Scientist: The target is a DinB family protein from Paenibacillus, with this sequence: MSGQNSSLKDYFSRLFRHASWADDKIVATLRQADRIPEKPLTLLGHLLNAEKIWLMRINRLDTKGMAPWSPQSLEECAALAKENAAGYGELLNRLDDSGLNVEVAYRNSTGTAFNTTVSDILTHVALHGSYHRGQISSYLRMEGLEPVNTDFIIFVRDKDV

The starting design is an 83-residue minibinder: SNEEAYEALKQLAQKIKELIPEVSGSAKKALKKAYKILKKELEKGNQIENPQEALQAVMQILMSGDFDEDIMEMLMDQLFPMM

A model of the two together, with the target as the first chain:
Amino acid sequence: MSGQNSSLKDYFSRLFRHASWADDKIVATLRQADRIPEKPLTLLGHLLNAEKIWLMRINRLDTKGMAPWSPQSLEECAALAKENAAGYGELLNRLDDSGLNVEVAYRNSTGTAFNTTVSDILTHVALHGSYHRGQISSYLRMEGLEPVNTDFIIFVRDKDV
Amino acid sequence: SNEEAYEALKQLAQKIKELIPEVSGSAKKALKKAYKILKKELEKGNQIENPQEALQAVMQILMSGDFDEDIMEMLMDQLFPMM
């Protein structure tokens, strides 16, 4: 087998390993704080809730009644991060490249119907998470805590991940 | 400064006002309530003393509304940096 590029599935698997690594860094930083700052925790909870909702949609599970901004404790966030990482890992492990093009039918929280490909959903989840992690780093700095660097290129350069 | 707080509240109020005709039911009621709180604060002009209390009240009202996810994300992106 020649040096064929990694499949798009393998690329998404690396994006979601980055997400897990990034979330673990944020959890570790927040655990070191004497008082867990509200804004970073709220944003972490939100991005994790969003990850779960999108995974449930891909798996054709009912998301009715789920609130993407619902409060989470730090330990609930840590548990949800592990749950989401495992769920996306299992999803990506079972998908082939044709599965990435499948359209997912879902309704948003107000009942509006959408169809979105698995690949676009995965892209959205990765980008949405990184957007909020940037906000988290900014608010950690404002609280006088060490801002975490969760940029994807830092993950790529880390030989231990 | 009071000038920066005034402009931030004005921008948030304008965004909320633009969204009111695009929603219905409990979401519309929540936006109208939030707008009223912001308008009351803006009427103070240079005497804005407690913008964080008004912003916290607005956040609580918006979280009680039944919003489209995309609208809620946009509102929280606008509101969160101000708090």
């Amino acid at each position: 087998m020649s040096g064929q590029n990694s499949s798009l599935k393998d690329y998404f698997s690396r994006l979601f390993r980055h997400a897990s690594w990034a979330d673990d860094k944020i959890v570790a930083t927040l655990r070191q704080a004497d008082r867990i700052p509200e804004k970073p925790l709220t944003l972490l909870g939100h991005l994790l809730n969003a990850e779960k909702i999108w995974l449930m949609r891909i798996n054709r599970l009912d998301t009715k009644g789920m609130a993407p901004w619902s409060p989470q404790s730090l330990e609930e966030c840590a548990a949800l991060a592990k749950e989401n990482a495992a769920g996306y890992g299992e999803l990506l492990n079972r998908l082939d490249d044709s599965g990435l093009n499948v359209e997912v039918a879902y309704r948003n929280s107000t009942g509006t119907a959408f169809n979105t490909t698995v690949s676009d959903i995965l892209t959205h989840v990765a980008l949405h998470g990184s957007y909020h992690r940037g906000q988290i780093s900014s608010y950690l700095r404002m609280e006088g805590l060490e801002p975490v660097n969760t940029d994807f290129i830092i993950f790529v350069r880390d030989k231990d991940v | 400064s009071n000038e920066e707080a005034y402009e931030a509240l004005k921008q948030l109020a304008q965004k909320i006002k633009e969204l009111i005709p695009e929603v219905s039911g409990s979401a519309k009621k929540a936006l109208k309530k939030a707008y009223k709180i912001l308008k009351k604060e803006l009427e103070k002009g240079n005497q804005i003393e407690n913008p964080q209390e008004a912003l916290q009240a607005v956040m609580q009202i918006l979280m009680s509304g039944d919003f489209d996810e995309d609208i809620m994300e946009m509102l929280m992106d606008q509101l969160f940096p101000m708090m």

Where does it sit?

Colleague: On a mostly helical site that includes target histidines H46, H128 and H132, a patch around L43, and loops carrying W69 and S109. All structures and outcomes here come from comparing computed models, with nothing measured.

Scientist: The first variant makes Q14->N in binder helix 1 and L79->I in helix 4. What happens?

Colleague: Neither original residue has a steady target contact. Predicted affinity is about the same. The replacements make none either, which probably explains it.

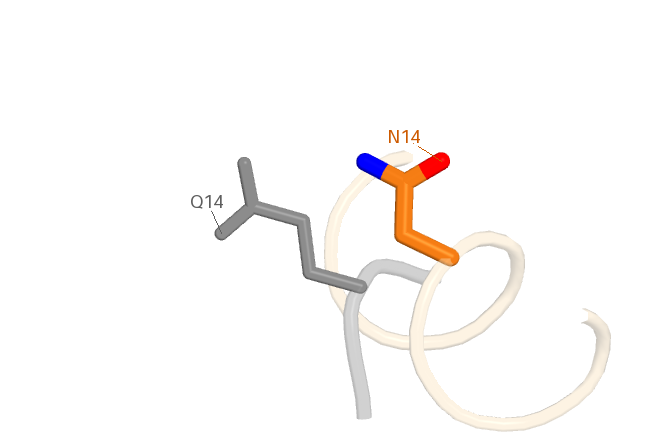
Q14->N, with the old side chain gray and the new one orange; target residues, blue in close-ups, are too distant to draw. Here and below, any dashes link polar atoms that lie close in one sampled model; only those that persist from model to model count as bonds in the text.

Scientist: What about M63->I, in helix 3?

Colleague: The methionine only grazes target W69. Predicted affinity holds level. Isoleucine grazes it too, so one marginal hydrophobic contact seems to replace another.

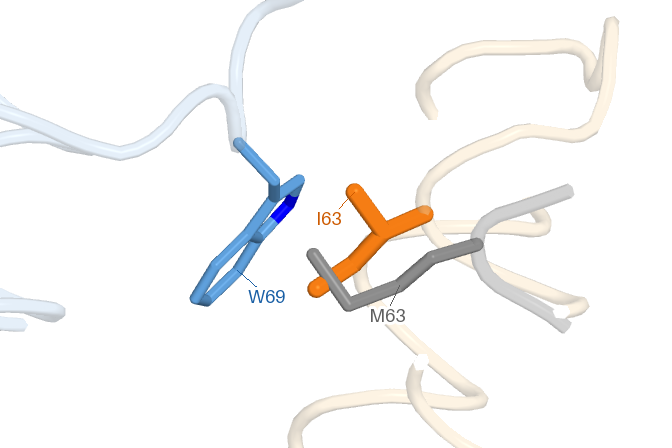
M63->I beside target W69.

Scientist: And F80->Y, in helix 4?

Colleague: The phenylalanine rests against target K39, T42, L43 and Y139, and its backbone hydrogen-bonds to K39. Predicted affinity is far lower, and the binder cannot be placed reliably. Tyrosine adds only a hydroxyl, so this patch may lack room or a partner for it.

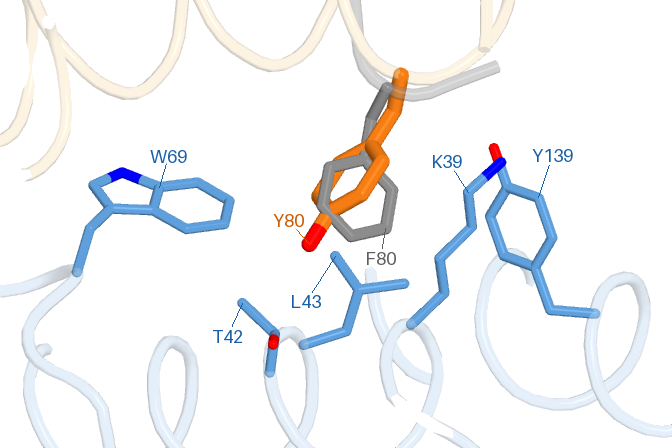
F80->Y among target K39, T42, L43 and Y139.

Scientist: How does Q52->H fare?

Colleague: This helix 3 glutamine has no lasting contact with the target. Predicted affinity is essentially unchanged. Histidine also finds no partner, and the starting design remains the running best.

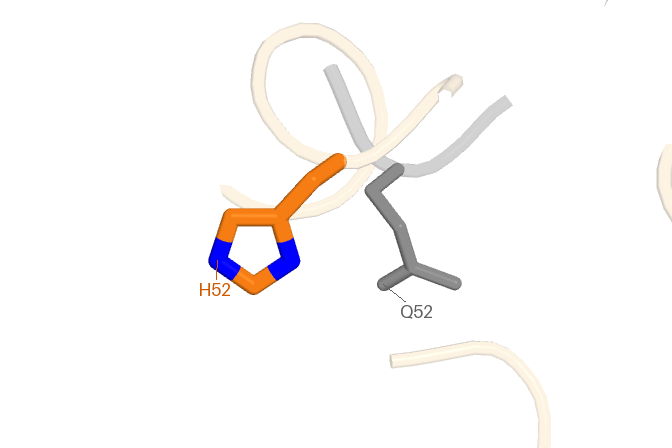
Q52->H, with no target residue near enough to draw.

Scientist: What comes of M72->L with F80->L?

Colleague: Binder M72, also in helix 4, lies against target W69, while binder F80 covers the patch around target L43. Predicted affinity is far higher, and this variant becomes the running best. L72 still meets target W69. L80 keeps the backbone bond to target K39 but leans only on L43. Binder D68 shifts its hydrogen bonding from target N108 to S109, and binder E69 gains a bond to target H124. The leucines may let the helix and preceding loop settle better, though neither mutation can be credited alone.

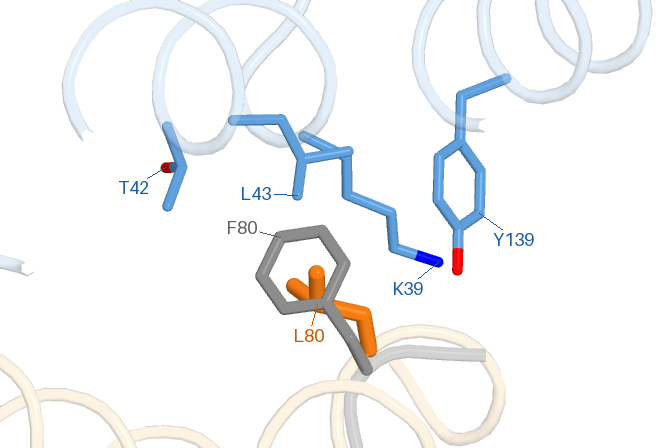
F80->L among target K39, T42, L43 and Y139.

Scientist: With both leucines carried forward, what does M63->I do?

Colleague: Here the methionine touches target T42 and P71. There is no real change in predicted affinity. Isoleucine meets target W69 instead. Binder D68 trades its bonds to target S109 for one to N108, the binder's F67 backbone bonds to target S109, and binder E69 forms a salt bridge with target R57. These exchanges may cancel out, and M63 stays.

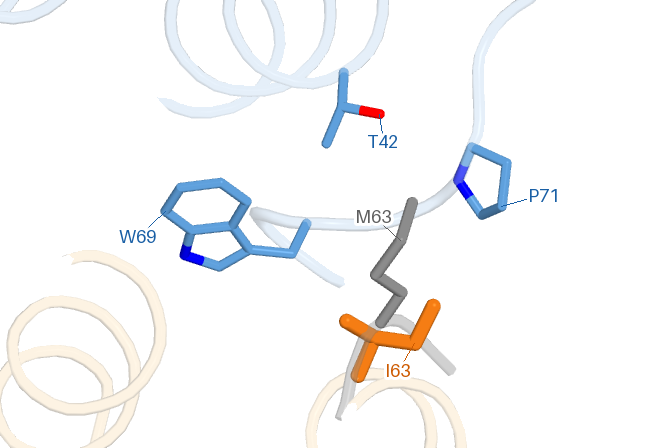
M63->I with target T42, W69 and P71.

Scientist: And E69->D together with L80->I?

Colleague: Binder E69, in the loop before helix 4, hydrogen-bonds to target W54, H124 and H128 and touches P68. Binder L80 contacts target K39 and L43. Predicted affinity is lower. Aspartate merely brushes target W54 and P68, probably being too short for those bonds. Isoleucine touches target K39, T42 and Y139 but loses the backbone bond. Either mutation could be responsible.

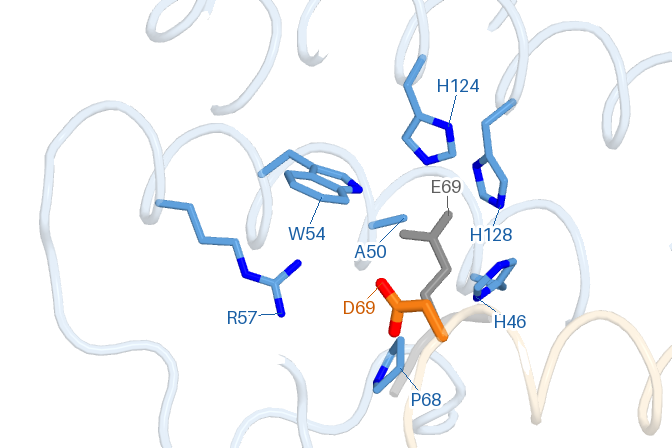
E69->D near target W54, P68, H124 and H128.

Scientist: What about D66->H with E73->Y?

Colleague: Binder loop residue D66 skims target G65 and M66, while E73, in binder helix 4, hydrogen-bonds to target H46, H128 and H132. This variant has far lower predicted affinity and no dependable placement. A bulky ring plausibly cannot replace a carboxylate among those histidines, although D66->H may contribute.

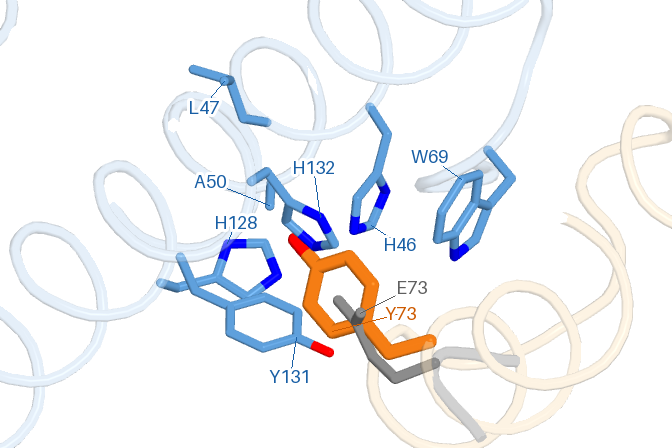
E73->Y, laid onto the earlier design's pose, near target H46, H128 and H132.

Scientist: How about Q56->N with M76->Y?

Colleague: Q56, in binder helix 3, just reaches target E38, and M76, in helix 4, presses against target W69. Predicted affinity comes out far lower, with the binder's position uncertain. Tyrosine may be too broad and rigid beside the tryptophan, but its effect is not isolated.

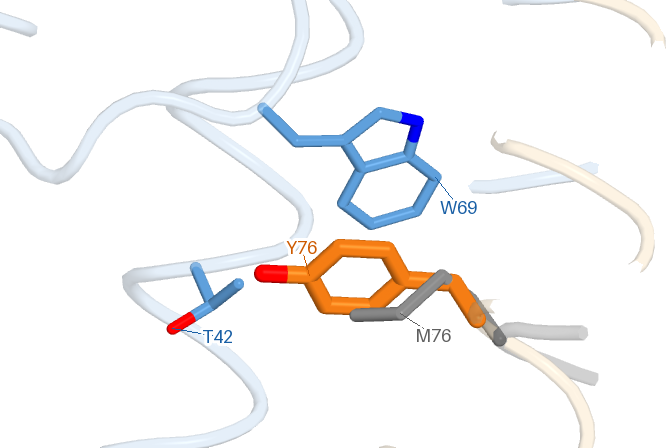
M76->Y beside target T42 and W69.

Scientist: What does E73->Q do by itself?

Colleague: The glutamate bonds to target H46, H128 and H132. Predicted affinity is far lower. Glutamine retains bonds to H128 and H132 but loses H46, and binder D68 loses a bond to target S109. Since the two side chains are similar in size, the histidines appear to need the carboxylate's charge or its paired acceptor oxygens.

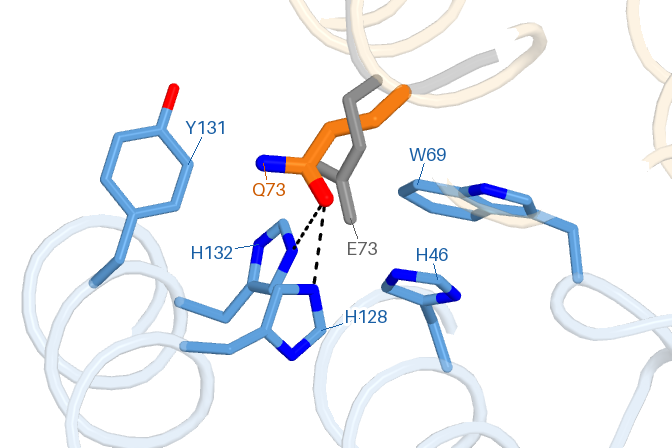
E73->Q among target H46, H128 and H132.

Scientist: And S24->K combined with M63->I?

Colleague: Binder loop residue S24 lightly touches target S109 and T110, and binder M63 rests on target T42 and P71. Predicted affinity stays about level, so neither is kept. Lysine finds no steady partner, while isoleucine moves to target W69 with much the same loop exchanges as before. The lysine seems to add little.

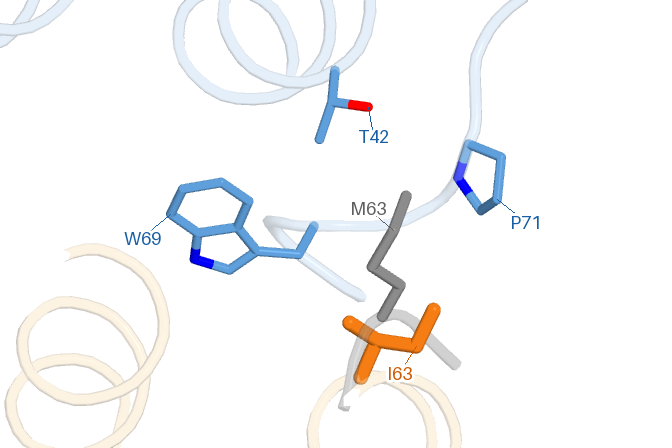
M63->I near target T42, W69 and P71.

Scientist: What follows from S24->P with E69->P?

Colleague: The serine grazes target S109 and T110, and the glutamate bonds to target W54, H124 and H128. The result is far lower predicted affinity, without a reliable pose. Proline cannot make the glutamate's side-chain bonds, and its rigid ring could distort either loop.

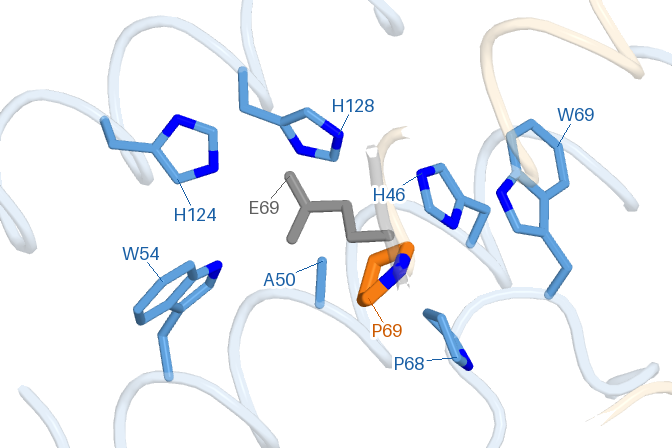
E69->P, laid onto the earlier design's pose, near target W54, H124 and H128.

Scientist: And E69->H with L80->F?

Colleague: The glutamate has those same partners, and the leucine sits on target L43. Predicted affinity is far lower, and no trustworthy arrangement emerges. Histidine lacks glutamate's negative charge, which may matter beside the target histidines, but restoring phenylalanine could also undo part of the earlier gain.

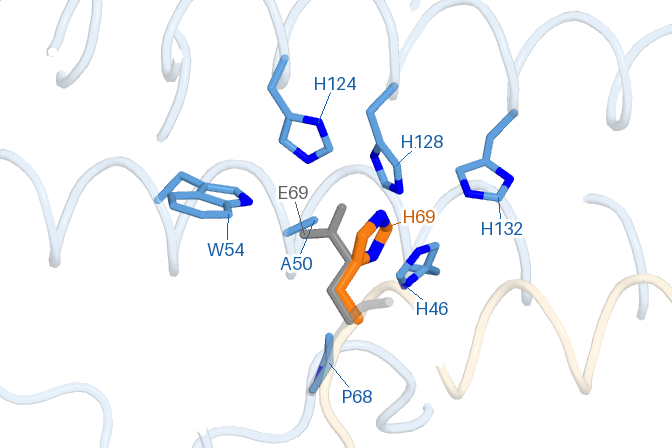
E69->H, laid onto the earlier design's pose, beside target W54, H124 and H128.

Scientist: How does E69->S with L80->H compare?

Colleague: Again the old residues engage the target around H128 and L43, respectively. Far lower affinity is predicted, and the pose is unresolved. Serine is probably too short to reach the glutamate's partners, and histidine brings polarity to a hydrophobic contact. Their shares cannot be separated.

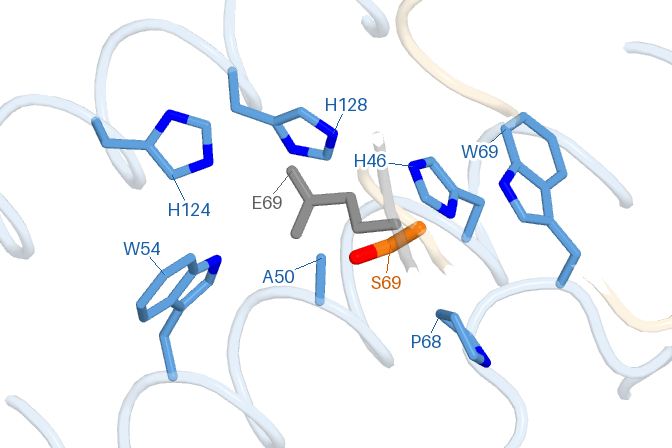
E69->S near target W54, H124 and H128.

Scientist: What about D68->K with L72->I?

Colleague: Binder D68 lies against target N108 and hydrogen-bonds to S109, while binder L72 touches target W69. Predicted affinity ends up far lower, with no credible docking. Charge reversal may upset the loop, or isoleucine's branch near the backbone may suit the helix poorly.

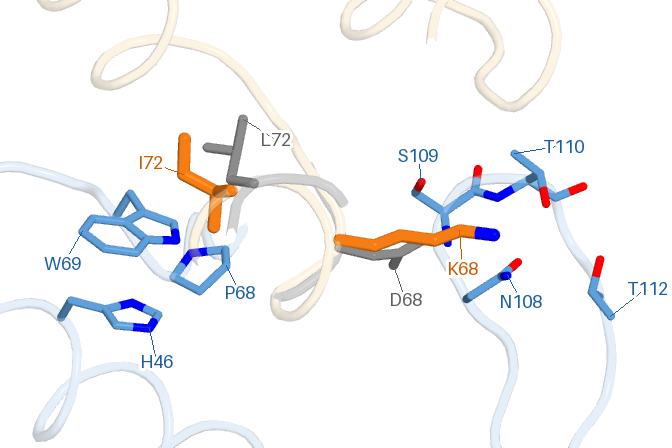
D68->K and L72->I, laid onto the earlier design's pose, with target W69, N108 and S109.

Scientist: And E73->S with L80->F?

Colleague: The glutamate engages target H46, H128 and H132, and the leucine target K39 and L43. Predicted affinity is far lower, leaving the placement in doubt. Losing the carboxylate is a likely cause, given the glutamine result, though phenylalanine may add to it.

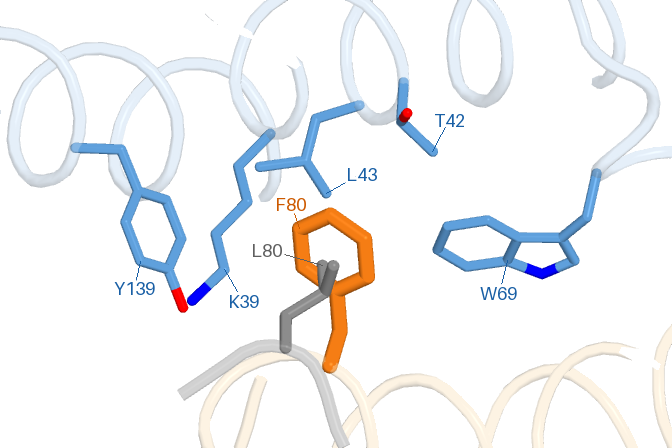
L80->F among target K39, T42, L43 and Y139.

Scientist: What happens with I71->D?

Colleague: This isoleucine, early in helix 4, has no consistent target contact. Predicted affinity is higher, making this variant the running best. Aspartate hydrogen-bonds to target S109. Binder D68 leaves that serine and forms a salt bridge with target R57, binder S24 bonds to the target S109 backbone, and binder E69 settles against target A50. A short polar side chain apparently satisfies the serine and frees D68 for a charged partner.

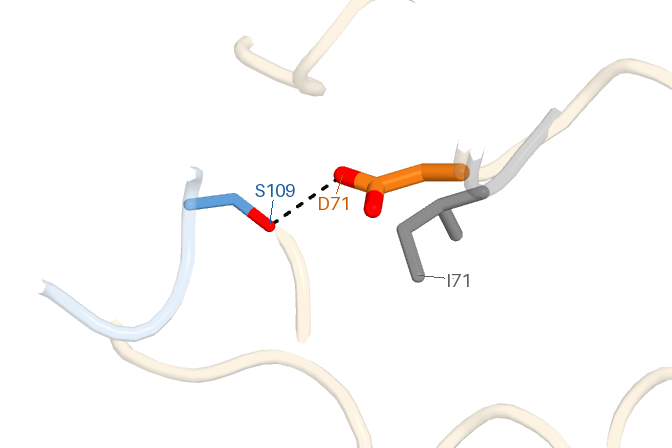
I71->D beside target S109.

Scientist: With D71 carried forward, what does M76->V do?

Colleague: The methionine lies against target W69. With valine, predicted affinity is lower. It still touches W69, while binder E69 shifts from target A50 to P68, and binder M63 and L80 gain packing against target T42 and K39, respectively. These contacts don't clearly explain the loss. Valine may fill the space less well, and it generally favors helices less.

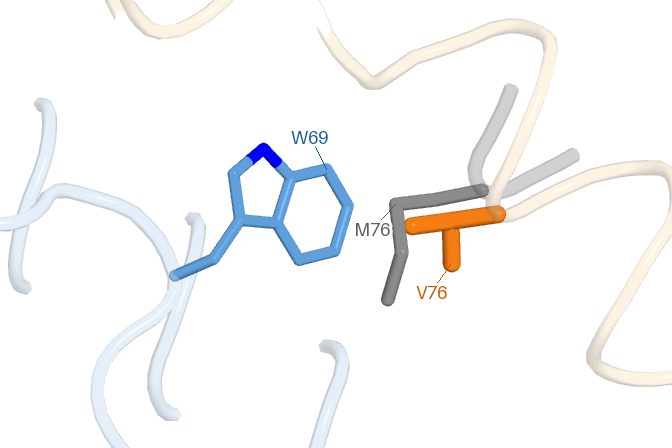
M76->V beside target W69.

Scientist: Which design is best overall?

Colleague: The one carrying I71->D, M72->L and F80->L. Its predicted affinity is far higher than the starting design's, and its interface is modelled with confidence. Its sequence is: SNEEAYEALKQLAQKIKELIPEVSGSAKKALKKAYKILKKELEKGNQIENPQEALQAVMQILMSGDFDEDDLEMLMDQLLPMM

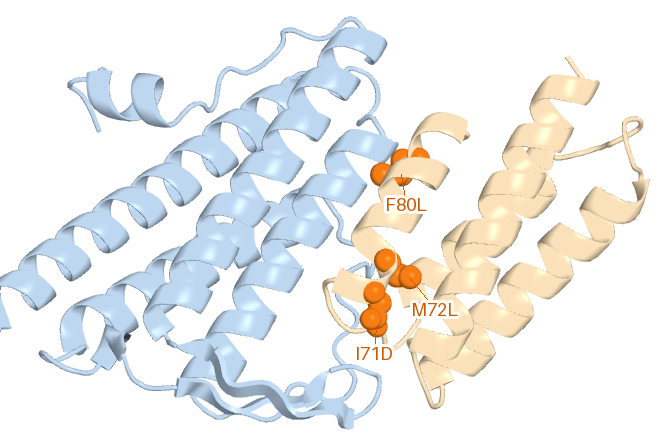
The final complex, with the target pale blue, the binder pale orange and side chains that differ from the start as orange spheres.

Scientist: So what does this target want from a binder?

Colleague: The predictions favor well-placed carboxylates along binder helix 4 and the preceding loop. The clearest case is E73, facing target H46, H128 and H132, where even glutamine falls far short. Binder E69 appears to need its length to reach target W54, H124 and H128, although it changes only alongside other mutations. Binder D71 pairs with target S109, and binder D68 with target R57. Binder D77 bonds to target Y131 and Q135 but is never varied.

For packing, they favor medium-sized, nonaromatic hydrophobic side chains: binder L72 and M76 against target W69, and binder L80 against target L43, with the leucines supported as a pair. Binder position 63 accepts methionine or isoleucine, and the mutations away from the interface make little difference. The predictions argue against removing the carboxylate at 73, or placing tyrosine at 80 or valine at 76. Less certainly, because the mutations come in pairs, they also disfavor replacing E69, tyrosine at 76, and lysine at 68 with isoleucine at 72.